The target is the sulfur carrier protein ThiS from a Nitrospinota bacterium.

Target sequence: MKIMVNGEKKMIADGATIKKMLGEIFKSETGHMAVAVNLNFVPRSEYEAFALKEGDDVEVVSPQAGG

Starting antibody Fv, with heavy (HC) and light (LC) chains each numbered sequentially: VH: QVQLQESGPGLVKPSETLSLTCTVSGGSVLGIGYILGWIRQPPGKGLEWIGSIFPTLTTHYNPSLKSRVTISVDTSKNQFSLKMNSMTAADTAVYYCARQDYDDDYSPGRLQGPYFDYWGQGTLVTVSS VL: QSALTQPPSVSGAPGQRVAISCTGSSANIGDDQEVHWYQQLPRTAPKLLIYGNSNRPSGVPDRFSGSQSGTSASLVITGLQPEDEADYFCQSYDESLKALVFGTGTKVTVL

This is the structural model for those sequences.
């Protein structure tokens, strides 16, 4: 299925969760992240259960070094 | 205490481009949970969301305005800006900049919908022929 | 046609209870989208009053409360005070418009 991640088109497996999407696209994740889907922030406790849908607009924000 | 302040011209001619800047003080314009937005209010009327920009610099616009709007950030000046092309009399409004702070402790199991914690004082923009 | 409709005005005497409705649809409030409320005092910017249907930011008195049911939401002010005289706006997200939407606004008058 096609989604937008940080303004770029990405292809992921149908029914992929936020957790699976993060593992596939943001390989070697090392920091605290914030994820919003269609302008709604999803709490980290929901990443494994939150199924993404075709055309979802996803923002993944990670900490910047030096803060 | 974070404060936001709009600046820009109070008068714009029809068909011209509006440029507004929001200066952030008491904190950084960018941060992991900061969503920056522009909202407008025609005199005596309600509020209309124009668009927002994420810390990733990805923008999200009201589809009714998307073709005419650009939101950007200048971190060196601690500011973010609104540019709106092809202004008409219908665009006369008070323009507000605003910021949403992501709340890590938001209600367990609930999505945090988009809303704005901090607002500038607003600036009136009149489009006159 | 506004996505979120509010009564144009409500009034009450000091100490009374007033309620402000926010009527939405299956595309916004009825799509499990949260409702937020803003207070706008005369000639000032809006101020966040209620977020996530019912949560009060720090500094907002507990006489302000919010609730949501079905496709509608409500803001209740108990113990009405003269300083509560303002415009009140609900706000949500509308999936069909793909936009943040604000209610039509309600003027609260304290008699």
């Amino acid at each position: 299925m096609k989604i937008m991640v940080n303004g770029e088109k990405k292809m992921i497996a149908d029914g992929a969760t936020i957790k699976k999407m993060l593992g596939e696209i943001f390989k070697s994740e090392t920091g605290h992240m914030a994820v919003a889907v269609n302008l709604n922030f999803v709490p980290r406790s929901e990443y494994e259960a939150f199924a993404l849908k075709e055309g979802d607009d996803v923002e993944v924000v990670s900490p910047q070094a030096g803060g | 205490q974070v404060q936001l302040q709009e600046s820009g011209p109070g008068l714009v001619k029809p068909s011209e481009t509006l440029s507004l800047t929001c200066t952030v003080s008491g904190g950084s314009v960018l941060g992991i949970g900061y969503i920056l937005g522009w909202i407008r209010q025609p005199p005596g009327k309600g509020l209309e969301w124009i668009g927002s920009i994420f810390p990733t610099l990805t923008t999200h616009y009201n589809p009714s305005l998307k073709s005419r709007v650009t939101i950007s950030v200048d971190t060196s000046k601690n500011q973010f800006s609104l540019k709106m092309n092809s202004m008409t009399a219908a665009d006369t409004a008070v323009y507000y900049c605003a910021r949403q702070d992501y709340d890590d402790d938001y209600s367990p199991g609930r999505l945090q919908g988009p809303y704005f914690d901090y607002w500038g004082q607003g600036t009136l923009v009149t489009v006159s022929s | 046609q506004s996505a979120l409709t509010q009564p144009p005005s409500v009034s009450g005497a000091p100490g009374q209870r007033v309620a402000i409705s926010c009527t939405g649809s299956s595309a916004n409030i009825g799509d499990d989208q949260e409702v937020h409320w803003y207070q706008q005092l005369p000639r000032t910017a809006p101020k966040l009053l209620i977020y996530g249907n019912s949560n009060r930011p720090s500094g907002v008195p507990d006489r302000f409360s919010g609730s949501q049911s079905g496709t509608s939401a409500s803001l209740v002010i108990t113990g009405l005070q003269p300083e509560d005289e303002a415009d009140y706006f609900c706000q949500s997200y509308d999936e069909s418009l793909k936009a943040l939407v604000f209610g039509t606004g309600t003027k609260v008058t304290v008699l």

Every structure and every effect on binding here is computed from a prediction of the interface, not measured.

The first round makes the edit HC D104→W in CDR-H3, where the aspartate only grazes target H32. The modelled interaction is essentially unchanged, so the starting design remains the incumbent, the best design so far. The tryptophan lies against target H32, M33, A34 and R44, and HC D105 gains a salt bridge to target R44. Added contacts evidently need not add up to a better design.

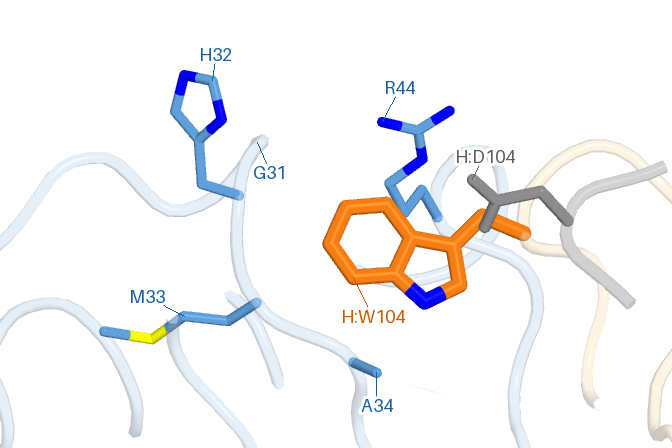
HC D104→W near target H32, M33, A34 and R44, with the old side chain in gray, the new one in orange and target residues in blue. Each close-up shows one of several predicted models, with close polar atoms joined by dashes; the discussion ignores those that don't recur across predictions.

Round two tries HC Y102→D, replacing a CDR-H3 tyrosine that rests on target A34 and F41. The calculation strongly disfavors it and yields no reliable bound arrangement. A likely reason is that this nonpolar patch suits an aromatic ring, whereas a short, charged carboxylate covers little of it and is costly to remove from water.

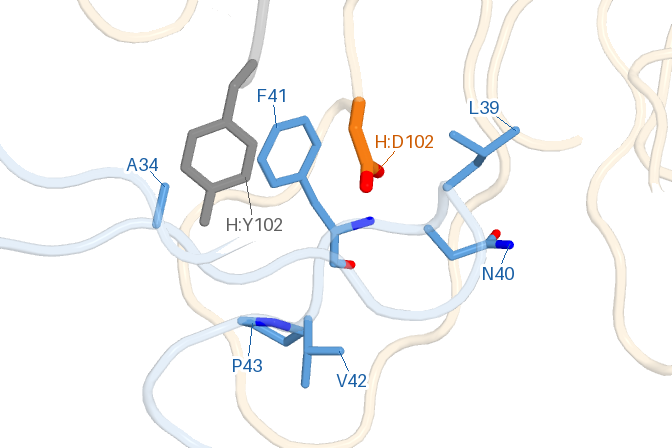
HC Y102→D, superimposed on the earlier design's pose, near target A34, L39 and F41.

Next comes HC G109→S, at a CDR-H3 glycine that skims target P43, S45 and E46. The calculation is indifferent, and the incumbent stays. Serine makes only glancing contact with target E46, while HC H60 picks up target D57. This position seems peripheral enough to accept a small side chain without profiting from it.

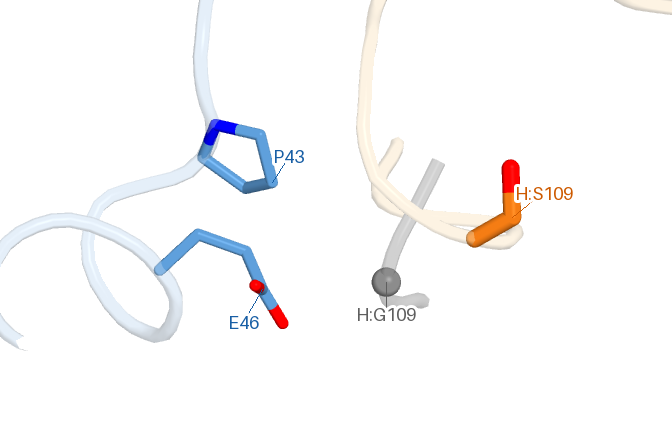
HC G109→S beside target P43 and E46.

Round four moves to CDR-H2 with HC T56→S. The threonine touches target N6 and V61 and hydrogen-bonds to target E59. The modelled interaction gets stronger, and this variant becomes the incumbent. Serine keeps the hydrogen bond but gives up the packing, and HC I32 gains contact with target H32. The hydroxyl appears to be the useful part, and dropping the methyl group may let the loop settle more comfortably.

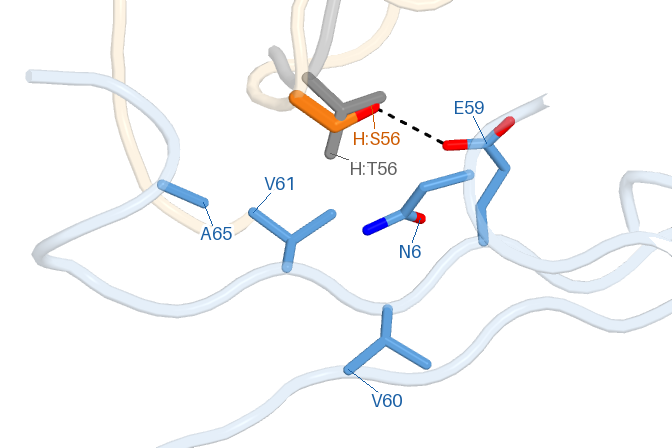
HC T56→S among target N6, E59 and V61.

In round five, HC R110→Y replaces a CDR-H3 arginine that just brushes target P43. The edit is disfavored by the calculation, so arginine stays. The variant cannot be placed with confidence, and the faint original contact does not explain the loss.

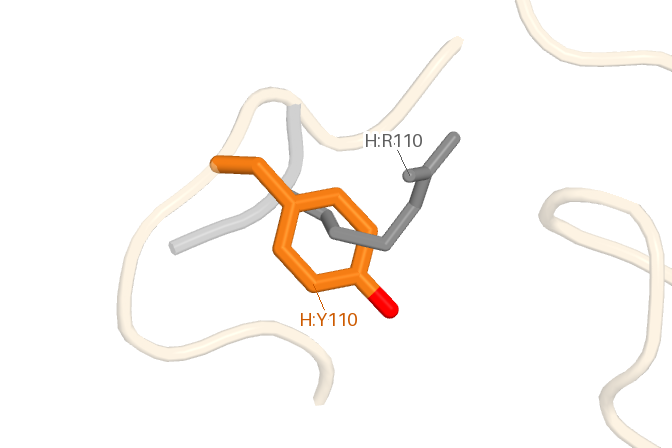
HC R110→Y, with no target residue near enough to be drawn.

Round six combines HC I35→M, HC S56→Y and HC R110→I. In the incumbent, the CDR-H1 isoleucine sits against target F41, the serine bonds to target E59, and the arginine grazes target P43. The modelled interaction gets much weaker, with no dependable pose, and all three edits are dropped. A bulky tyrosine could crowd the site at target E59, but its effect cannot be separated from the others.

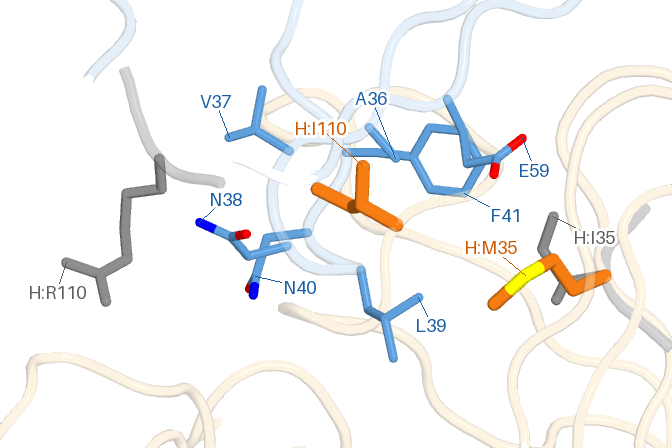
HC R110→I and HC I35→M, superimposed on the earlier design's pose, with target A36, L39, F41 and E59.

Round seven turns to CDR-L3 with LC L100→I, where leucine lightly touches target L39. The computed result is about level, leaving the incumbent in place. Isoleucine has no lasting target contact. Elsewhere, HC T58 gains hydrogen bonds to target E59 and the backbone of target G7, while HC I32 loses target H32 and V61, and HC F54 loses target A36. These changes may roughly cancel.

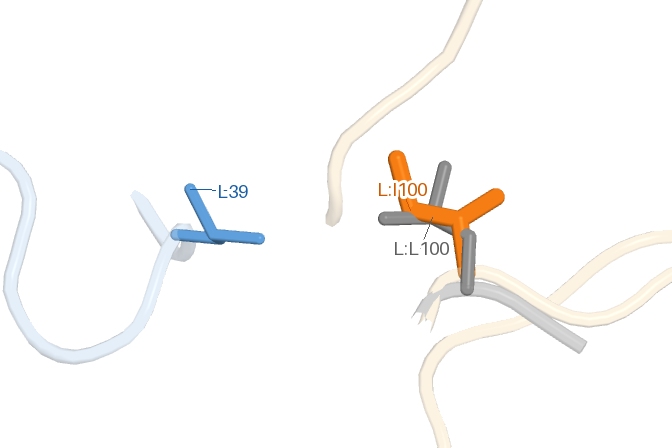
LC L100→I next to target L39.

The edit in round eight is HC I32→L, at a CDR-H1 residue nestled against target H32, V61, S62 and P63. Here the modelled interaction weakens, and the edit is discarded. Leucine merely skims the target's tail at A65, G66 and G67. HC D104 gains contacts with target A34 and R44, but HC F54 loses target A36. Since the two side chains are isomers, shape probably matters more here than hydrophobicity.

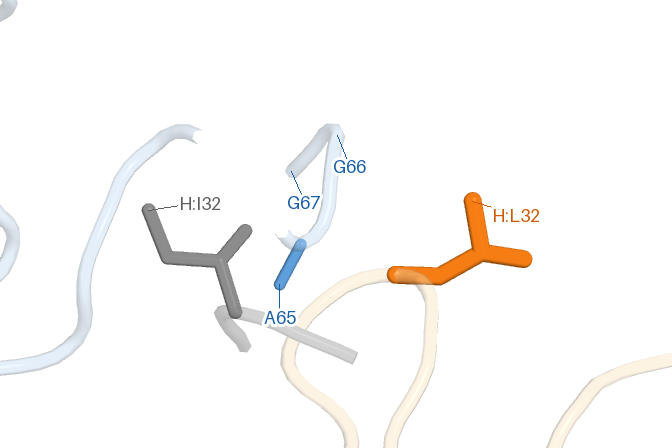
HC I32→L near target A65, G66 and G67, with the old binder superimposed on the new pose.

Round nine tests HC Q112→L in CDR-H3, where the glutamine's backbone hydrogen-bonds to the backbone of target F41. This is heavily disfavored by the calculation, and no trustworthy pose emerges. Leucine could in principle make the same backbone bond, so the glutamine side chain may help hold the loop in a suitable shape.

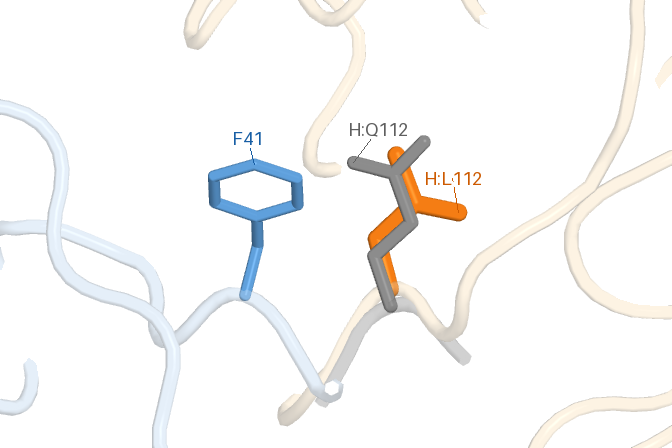
HC Q112→L beside target F41.

In round ten, HC I35→N alters the isoleucine that leans on target F41. The modelled interaction becomes far weaker, and the binder's placement is uncertain. Asparagine is similar in size but polar, and its amide is probably a poor substitute for hydrocarbon against a phenyl ring.

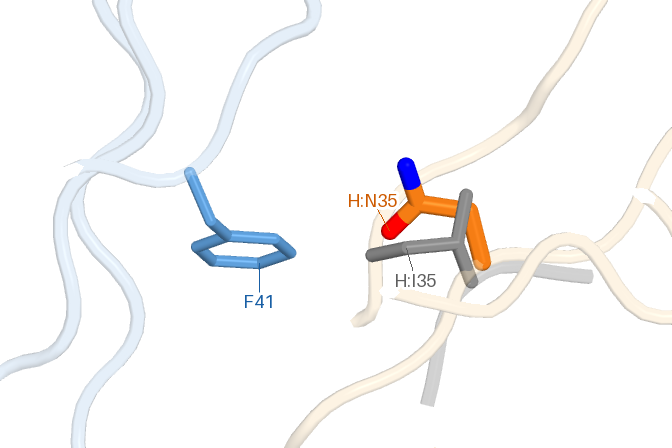
HC I35→N beside target F41.

Round eleven brings together HC I35→V, HC F54→P and HC S56→K. The isoleucine contacts target F41, the CDR-H2 phenylalanine spans target A36, L39 and E59, and the serine bonds to target E59. The calculation sharply disfavors the set and settles on no clear pose. Proline removes an aromatic surface and restricts the backbone, valine shortens a packing side chain, and lysine replaces a compact hydroxyl. Any of these could be responsible.

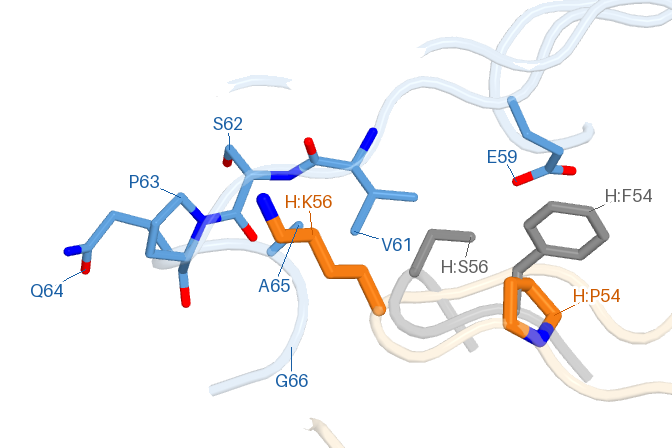
HC S56→K and HC F54→P, superimposed on the earlier design's pose, near target E59, V61, S62 and P63.

Round twelve makes the edits HC P55→Y, HC S56→N and LC L100→M. Beforehand, the proline rests on target V61, the serine bonds to target E59, and the leucine grazes target L39. A much weaker modelled interaction results, without a reliable structure. Enlarging two adjacent CDR-H2 residues may spoil the loop's fit, although no single edit can be blamed.

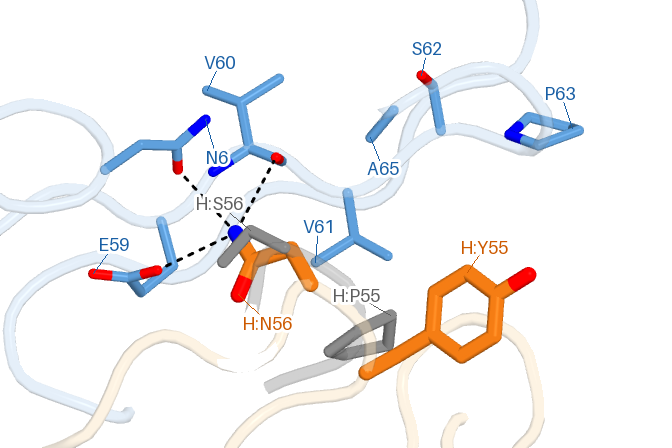
HC S56→N and HC P55→Y near target N6, E59 and V61.

Round thirteen changes that serine alone, with HC S56→L at the hydrogen bond to target E59. The variant is strongly disfavored by the calculation, and its contacts cannot be assigned with confidence. Leucine adds bulk and has no hydroxyl. Together with serine's advantage over threonine, and the poor showing of combinations containing tyrosine, lysine or asparagine here, this suggests a site suited to a very small hydrogen-bond donor.

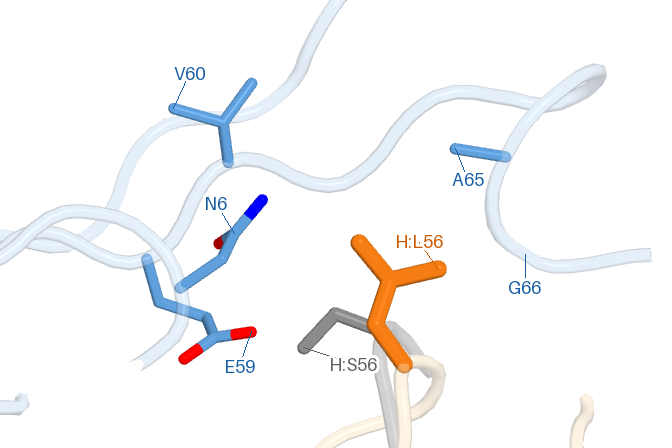
HC S56→L near target N6, E59 and V60.

In round fourteen, HC L30→K changes a CDR-H1 residue with no persistent target contact. The modelled interaction gets weaker, so the incumbent still carries only HC T56→S. Lysine does not engage the target either. The surrounding contacts shift just as they did in the neutral round seven, so they do not account for this outcome.

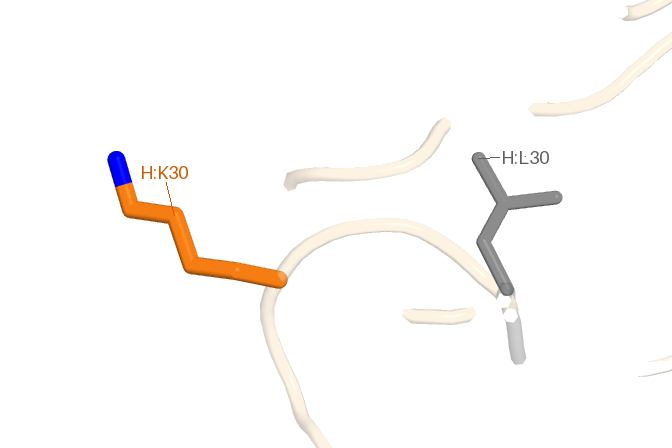
HC L30→K, with the old binder superimposed on the new pose and no target residue close enough to be drawn.

Round fifteen combines HC I32→Q, HC H60→Y and LC Y93→T. The isoleucine touches target H32, V61, S62 and P63. The CDR-H2 histidine contacts target L39 and hydrogen-bonds to target E59, and the CDR-L3 tyrosine also lies on target L39. The calculation favors the combination, and all three edits enter the incumbent.

The pose shifts. HC Q32 touches target S62, HC Y60 keeps the histidine's interactions and also contacts target D57, and LC T93 meets both L39 and N40 of the target. Elsewhere, HC Y34 reaches target Q64, HC F54 trades target A36 for V61, and HC L111 leaves target F50. HC T58 loses its packing against target N6 but bonds to the backbone of target G7. A larger ring on one chain and a smaller residue on the other may improve the fit around target L39, but the credit belongs to the set.

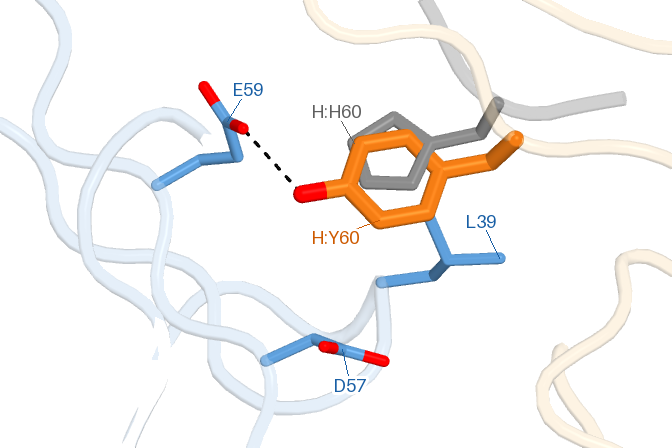
HC H60→Y with target L39, D57 and E59.

Round sixteen tries HC L111→A, at a CDR-H3 leucine now lying against target F41 and V42. The modelled interaction strengthens, and the alanine is carried forward. It makes no steady contact itself, but neighboring HC Q112 now packs against target F41 and P43, while HC Y34 loses target Q64 and HC F54 loses target V61. Removing bulk plausibly lets the adjacent glutamine sit closer to the target.

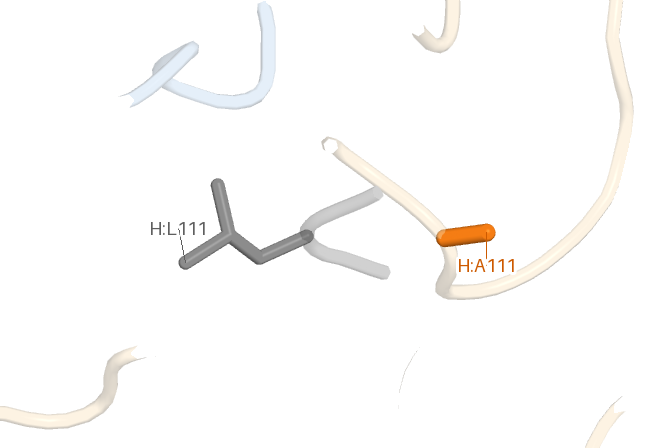
HC L111→A, with the old binder superimposed on the new pose and no target residue within drawing range.

Round seventeen makes the edit LC E95→T in CDR-L3. The glutamate touches and hydrogen-bonds to target N38 and forms a salt bridge with target K53, though it also lies near the like-charged target D56. The edit is strongly disfavored by the calculation and is not kept. Threonine has no stable hold on the target. HC P114 moves from target F41 to L39, HC F54 loses target F41, and HC Y102 loses target V61. The glutamate's reach and charge probably outweigh any repulsion and help keep the binder oriented.

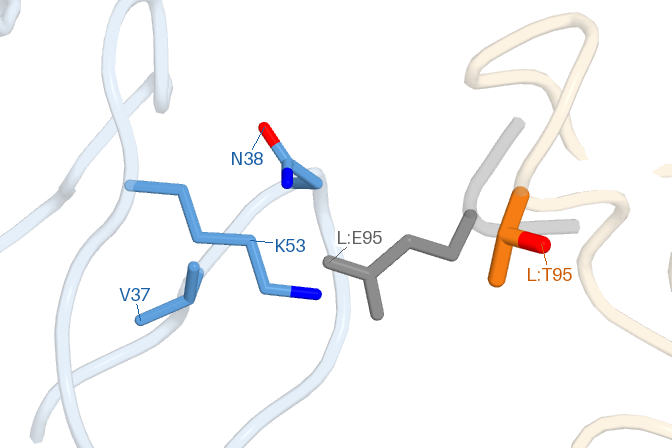
LC E95→T near target V37, N38 and K53.

The best design overall is the incumbent from round sixteen, carrying HC I32→Q, HC T56→S, HC H60→Y, HC L111→A and LC Y93→T. Its modelled interaction is far stronger than that of the starting design, and its interface is predicted with confidence.

Final sequence: VH: QVQLQESGPGLVKPSETLSLTCTVSGGSVLGQGYILGWIRQPPGKGLEWIGSIFPSLTTYYNPSLKSRVTISVDTSKNQFSLKMNSMTAADTAVYYCARQDYDDDYSPGRAQGPYFDYWGQGTLVTVSS VL: QSALTQPPSVSGAPGQRVAISCTGSSANIGDDQEVHWYQQLPRTAPKLLIYGNSNRPSGVPDRFSGSQSGTSASLVITGLQPEDEADYFCQSTDESLKALVFGTGTKVTVL

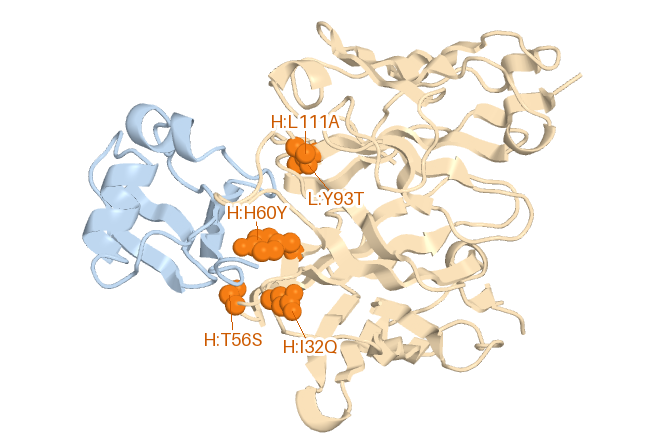
The whole final complex, with the target in pale blue, the binder in pale orange and side chains that differ from the start as orange spheres.

Against this target, the predictions favor nonpolar cover over target A34, L39, F41 and V61. Single edits support an aromatic residue at HC 102 and a hydrophobic one at HC 35, while HC W49, F54, P55 and P114 complete the modelled surface. Around target E59 they favor hydroxyl donors at HC S56, T58 and Y60, with HC 56 kept small. They also favor glutamate at LC 95, facing target N38 and K53. The final model has further salt bridges from HC D105 to target R44 and from LC K98 to target D57, though neither binder residue is edited here.

In CDR-H3, the calculation prefers a small residue at HC 111 beside a retained HC Q112, and it favors HC Q32, HC Y60 and LC T93 as a group across the other loops. It argues against short polar replacements at HC 35 and 102, bulk at HC 56, and loss of the carboxylate at LC 95. It also cautions against treating HC L30 or R110 as free to change merely because they make little or no contact with the target.